# A nanobody against an Enterobacterales regulatory protein

How can a binder cover a nonpolar helical surface while accommodating the charged side chains beside it? That is the problem this site on a regulatory protein from Enterobacterales poses for a nanobody.

Target sequence: MGSSHHHHHHSSGLVPRGSHMESFLLSKVSFVIKKIRLEKGMTQEDLAYKSNLDATYISGIERNSRNLTIKSLELIMKGLEVSDVVFFEMLIKEILKHD

Starting nanobody: EVQLVESGGGLVQPGGSLRLSCAASGRTSSALLMAWYRQAPGKGRELVAGIFLSGHLIYADSVKGRFTISRDNAKNTLYLQMNSLRPEDTAVYYCVAVIVELRTGGGLILRVFWYWGQGTLVTVSS

The two are predicted to dock like this:
């Protein structure tokens, strides 16, 4: 799994045929959101409040059952009090662990 | 576009040292991770060391205390100082850059691009 991404040069917004990569990457994003929330001692309601989102939406994102948008990800990162650089570094670390 | 060119490999005796270099060009300054991977004969590729954009360093357990990753941003060059080399360090060493892109297209589109150099051979043998 982890090394399957090392040769890719994607130039479009389209999901590759037969790809599990988008689903895999989005599940890792959901995992990282939950991991940071728990590390900071926040409930889903705390994060929802700080992100100006519904707690049901946060719960759905963490279960990978709701569509995440760039706007809602930005709001969640703000609520978690992490920069985009730090967030995506944690994403890469998670991908590397499960290679 | 991104190009990565490794150098510094060679034959060295056990206990010796080598310094690998990776000349990077293109948009590698935006890479979230610059790393060295290696592939020993008959084995898969494995992470050796990495440096995140934030400056955070990671190392494989097998090389901790012996290998040091660093970068020179002015020269756009990634380094791996390898000390106390062992026969099991014999491998082709690859420079890797990982770039993450976010785009809008009816929702979140997340792409992770892996750019690989051609590799430089390190042989540790008596």
């Amino acid at each position: 799994m982890g090394s399957s991404h090392h040769h890719h040069h994607h130039s479009s917004g389209l999901v590759p045929r037969g790809s599990h990569m988008e689903s895999f990457l989005l599940s890792k994003v959901s995992f990282v959101i939950k991991k940071i929330r728990l590390e900071k001692g926040m409930t889903q309601e705390d994060l929802a409040y700080k992100s100006n989102l519904d707690a049901t939406y946060i719960s759905g994102i963490e279960r990978n059952s709701r569509n995440l948008t760039i706007k809602s990800l930005e709001l969640i990162m703000k609520g978690l009090e992490v920069s985009d650089v730090v967030f995506f570094e944690m994403l890469i670390k998670e991908i590397l662990k499960h290679d | 576009e991104v190009q990565l060119v490794e150098s510094g490999g060679g034959l060295v005796q056990p206990g010796g040292s080598l310094r690998l270099s990776c000349a990077a060009s293109g948009r590698t300054s935006s890479a979230l991770l610059m790393a060295w991977y290696r592939q020993a004969p008959g084995k898969g590729r494995e992470l050796v060391a990495g440096i995140f954009l934030s400056g955070h360093l990671i190392y494989a357990d097998s090389v901790k205390g012996r290998f040091t990753i660093s970068r020179d941003n002015a020269k756009n060059t990634l380094y791996l100082q390898m000390n106390s080399l062992r026969p099991e360090d014999t491998a082709v060493y690859y420079c890797v850059a990982v770039i993450v892109e976010l785009r809008t297209g009816g929702g979140l589109i997340l792409r992770v691009f892996w750019y690989w150099g051609q590799g430089t051979l390190v042989t540790v043998s008596s």

Numbering runs sequentially along each chain, rather than by an antibody scheme. All structures and outcomes here are computed, and none is experimentally confirmed. Each mutant is made from the best design so far and compared with it, and changes carry forward only where stated.

## CDR3 contacts

Problem: Binder W114 makes a backbone-to-backbone hydrogen bond with target H8. Is the predicted effect of W114H on affinity positive, negative, or null?

Solution: Negative. The mutant has no reliable pose. Histidine could make the same backbone bond, so that contact does not explain the loss.

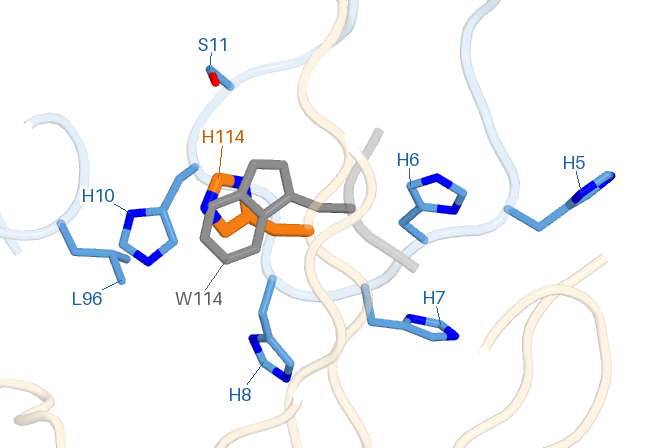
W114H near target H8, H10 and L96, with the old side chain gray, the new one orange and target residues blue. The close-ups each come from a single predicted structure, whose polar contacts are dashed; some don't hold up in repeat predictions, and the text doesn't count them.

Problem: Binder L102 rests against target F88. What does L102I do to predicted affinity?

Solution: It lowers it, and the binder's placement becomes uncertain. Isoleucine branches closer to the backbone, which may suit this loop less well.

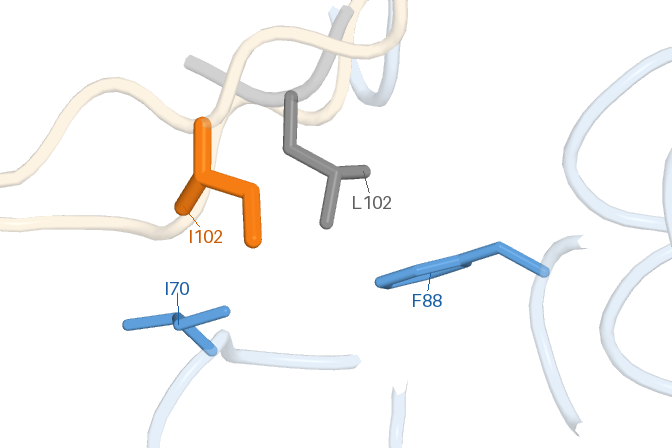
L102I beside target I70 and F88.

Problem: Binder V112 contacts target L25. Would you expect V112M to help this binder engage the target?

Solution: No, modelled engagement seems unaffected. Methionine keeps L25 and reaches target I95. As the pose shifts, binder L33 and L108 gain contacts while L53 and V100 lose some, perhaps an even trade.

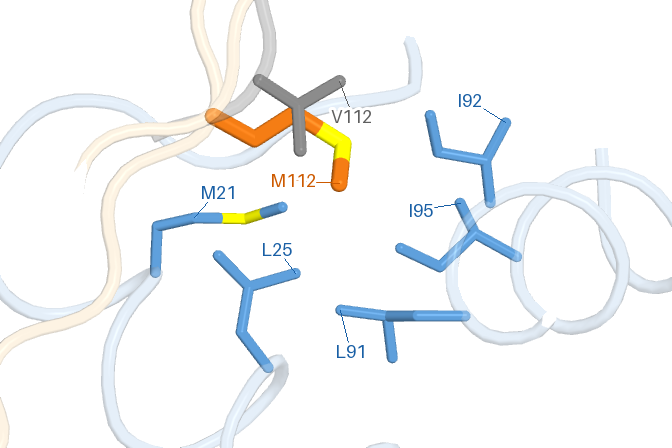
V112M among target L25, I92 and I95.

## CDR2 and neighbouring loops

Problem: Binder S54 hydrogen-bonds to target E89, and binder L102 meets target F88. Is S54H/L102I predicted to bind less or more avidly than the best design so far?

Solution: Far less avidly, with no dependable pose. L102I alone costs less, suggesting that histidine adds harm, perhaps by disrupting the bonding to E89.

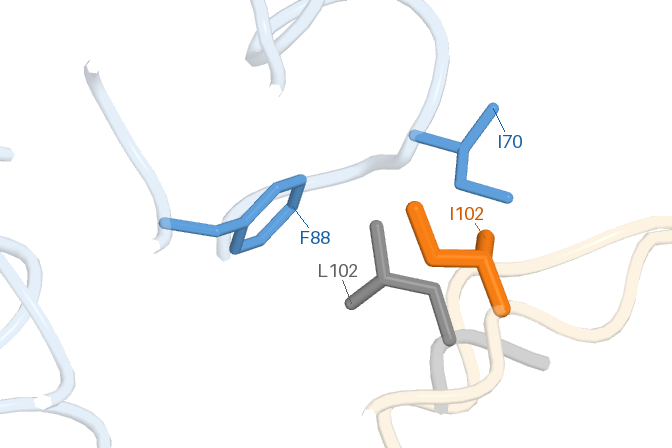
The L102I change of this pair, near target I70 and F88.

Problem: Binder L53 lies against target V85. Is the computed effect of L53T on affinity positive, negative, or null?

Solution: Negative. No convincing arrangement emerges. Shorter, more polar threonine probably covers the nonpolar valine less well.

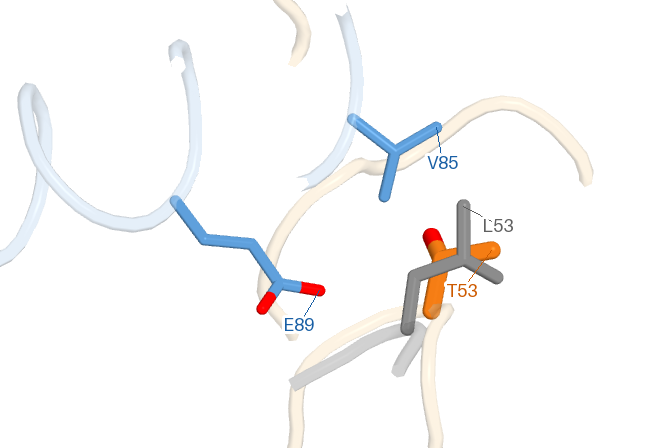
L53T near target V85 and E89.

Problem: Binder H56 hydrogen-bonds to target K93. What does H56N do to modelled affinity?

Solution: It raises it, and H56N carries forward. Asparagine instead touches and hydrogen-bonds to target E89, whose carboxylate may be a better partner for its amide. Binder S54 loses its backbone bond to E89, while binder L108 gains target L26.

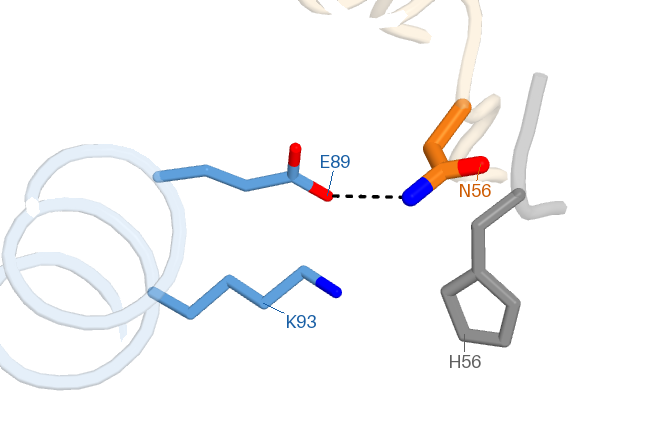
H56N with target E89 and K93.

Problem: Binder L32 contacts target F88, E89 and I92, and binder V112 contacts target L25. Would you expect L32F/V112I to help engagement?

Solution: No, it is predicted to hinder it. I112 retains L25, but F32 keeps only F88. In the shifted pose, binder V100 loses target I92 and binder L110 loses target L91. Added bulk may be responsible, though neither change is tested alone.

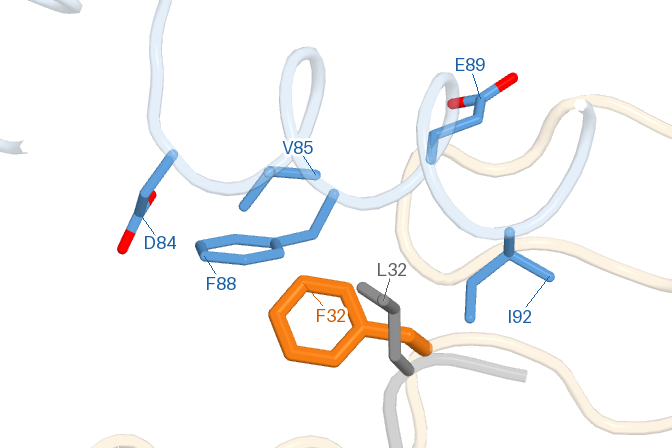
The L32F change near target F88, E89 and I92.

Problem: Binder F52 lies across target E89, I92 and K93. Is F52K expected to bind less or more avidly than the best design so far?

Solution: Far less avidly, and the binder cannot be placed reliably. Lysine could in principle pair with E89, but it probably cannot replace a flat ring covering I92 and the carbon stems of the charged residues.

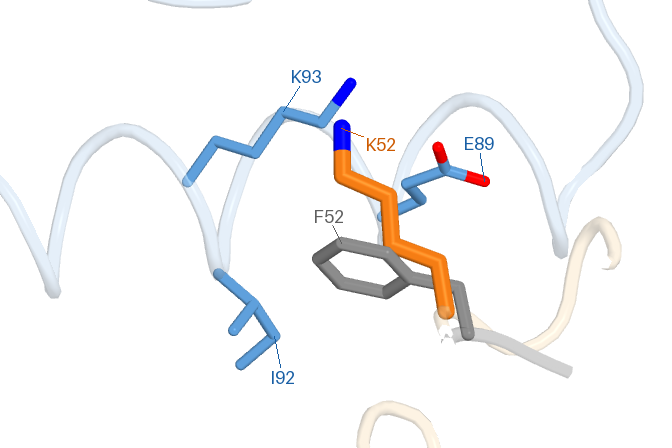
F52K laid onto the earlier design's pose, beside target E89, I92 and K93.

Problem: Binder F52 still spans target E89, I92 and K93. Is the predicted effect of F52D on affinity positive, negative, or null?

Solution: Strongly negative, again without a trustworthy pose. Aspartate might repel E89, but since both charges fare badly, losing the nonpolar ring is the likelier shared cause.

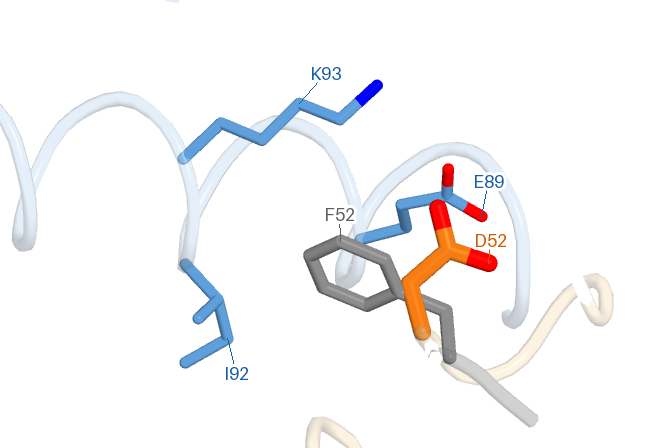
F52D overlaid on the earlier design's pose, with target E89, I92 and K93.

## The surface from target I70 to I92

Problem: Binder L102 touches target F88, while binder L108 nestles among target L26, L68, T69 and I70. What does L102I/L108Y do to computed affinity?

Solution: It lowers it. The pose shifts, and I102 touches I70 and F88, but Y108 finds no lasting partner. Tyrosine may be too large for leucine's niche, although L102I is also unfavorable alone.

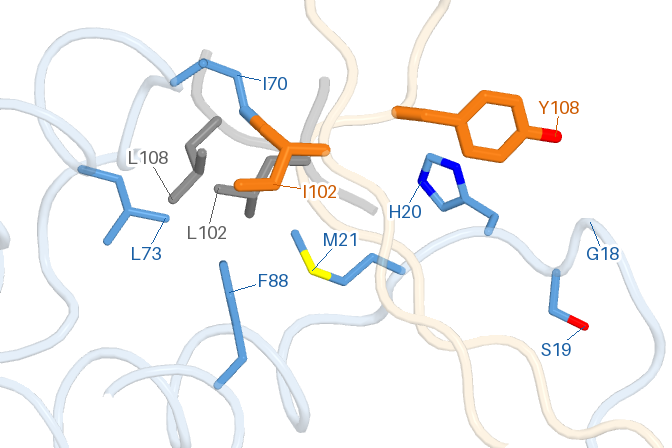
L102I/L108Y near target I70, L73 and F88, with the old binder laid onto the new pose.

Problem: Binder T104 only grazes target I70. Would you expect T104Y to help engagement?

Solution: No, engagement is predicted to weaken. Tyrosine does settle against I70, but the binder moves and its L110 loses target L91. The added contact may come at the expense of fit elsewhere.

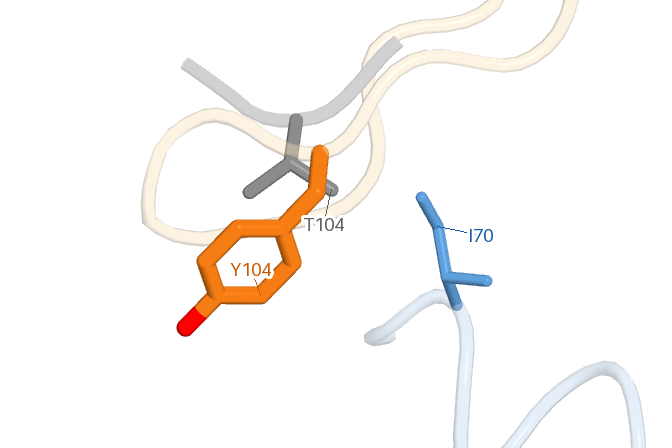
T104Y beside target I70.

Problem: Binder F52 covers target E89, I92 and K93, and binder S54 hydrogen-bonds to E89. Is F52R/S54V predicted to bind less or more avidly than the best design so far?

Solution: Far less avidly, with no credible pose. The loss fits the other charged replacements of F52. Valine also lacks serine's hydroxyl, but the two effects cannot be separated.

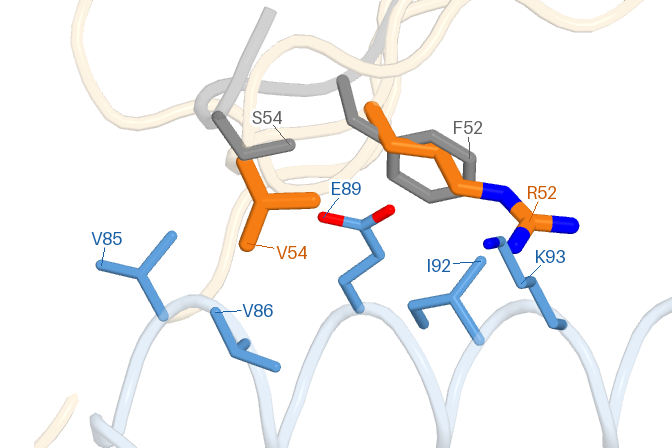
F52R/S54V placed on the earlier design's pose, near target V85, E89, I92 and K93.

Problem: Binder T104 brushes target I70, and binder L108 contacts target L26, L68, T69 and I70. Is the modelled effect of T104F/L108V on affinity positive, negative, or null?

Solution: Negative. F104 rests on I70, V108 keeps only T69, and binder L53 loses target V85. Either valine's shorter reach or another ring at position 104 could be responsible.

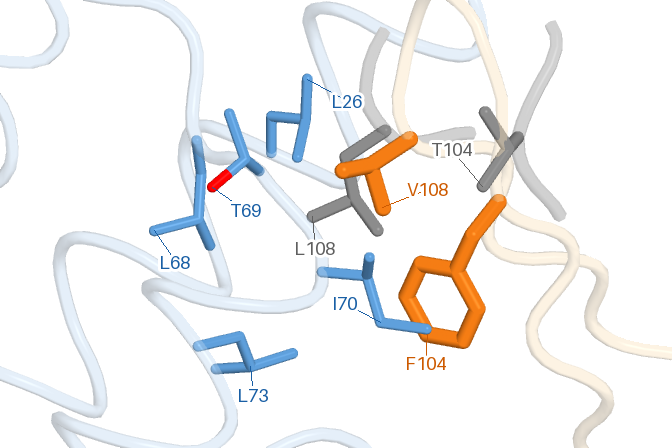
T104F/L108V among target L26, L68, T69 and I70.

Problem: Binder V100 sits against target F88 and I92. What does V100F do to predicted affinity?

Solution: It lowers it sharply. Phenylalanine keeps those partners and adds target L91, but the pose shifts. Binder L110 trades L91 for F88, and binder L108 loses target L26. The ring probably crowds a space that valine already fills.

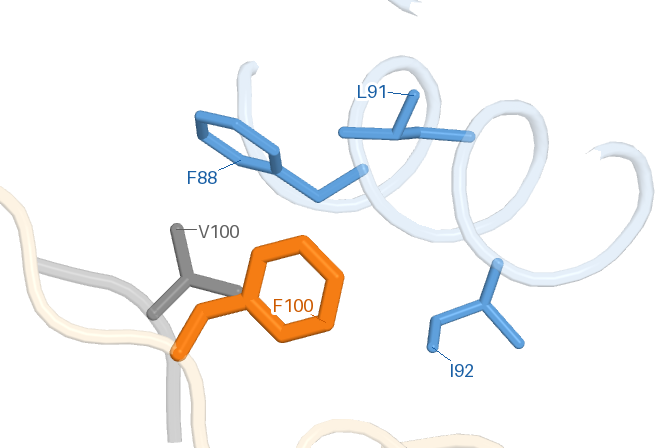
V100F with target F88, L91 and I92.

## The CDR3 margins and CDR1

Problem: Binder T104 skims target I70, and binder F113 has no consistent target partner. Would you expect T104S/F113I to help engagement?

Solution: Yes, it is predicted to help, and both changes carry forward. S104 still only skims I70, and I113 remains without a steady partner. In the shifted pose, binder V112 gains target I92, while binder L32, N56 and L110 give up some packing. These contacts do not clearly explain the gain, and neither change can be credited alone.

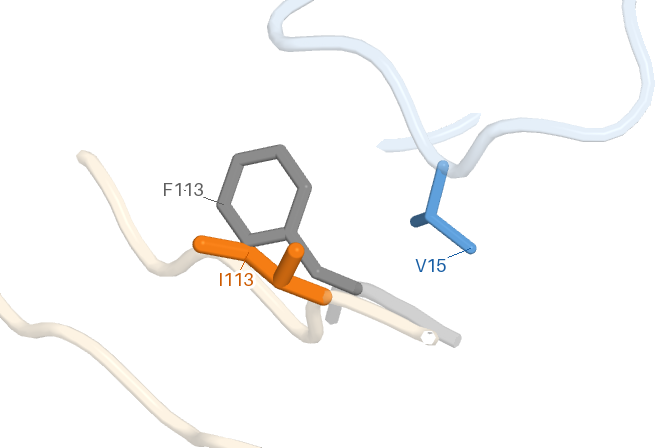
The F113I change with target V15.

Problem: Binder L32 now contacts only target F88. Is L32V expected to bind less or more avidly than the best design so far?

Solution: More avidly, and L32V is kept. The pose adjusts, and valine touches target I92 as well as F88. A compact side chain may let CDR1 sit more snugly against the helix.

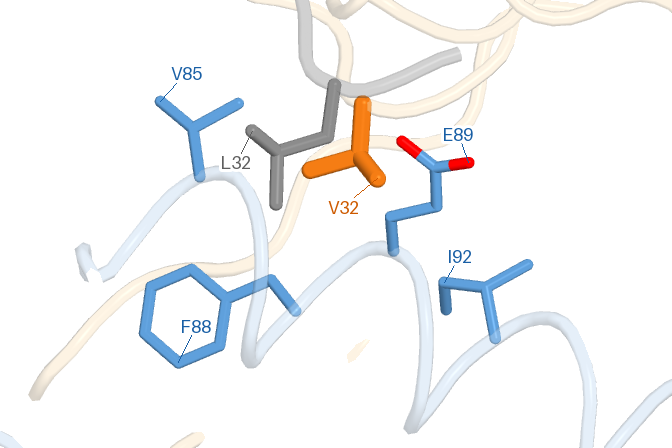
L32V near target V85, F88, E89 and I92.

## The whole interface

The best design overall carries L32V/H56N/T104S/F113I. It is predicted to bind far better than the start, with moderate confidence in the modelled interface.

Final sequence: EVQLVESGGGLVQPGGSLRLSCAASGRTSSAVLMAWYRQAPGKGRELVAGIFLSGNLIYADSVKGRFTISRDNAKNTLYLQMNSLRPEDTAVYYCVAVIVELRSGGGLILRVIWYWGQGTLVTVSS

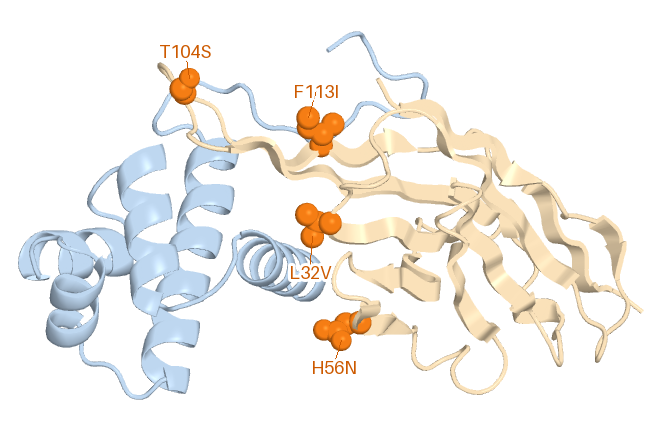
The final complex, with the target pale blue, the binder pale orange and side chains that differ from the start as orange spheres.

What does this target want from a binder? The predictions favor modestly sized nonpolar side chains around target F88 and I92, supplied by binder V32, V100 and L102. In CDR2, they favor the ring of F52, leucine at 53 against target V85, and small polar S54 and N56 bonding to target E89.

CDR3 extends the nonpolar cover, with binder L110 and V112 on target L25. In the final pose, binder I109 covers target L68, T69 and L73 while binder L108 lies by target E22, so this loop's exact pairings deserve caution.

The predictions argue against charge at binder position 52, a ring at 100 or 104, threonine at 53, isoleucine at 102 and histidine at 114. Replacing S54 or L108, or enlarging residue 32, also fares poorly, though only paired changes test these. Overall, they favor close fit over added bulk, since a larger side chain can gain a contact while unsettling its neighbours.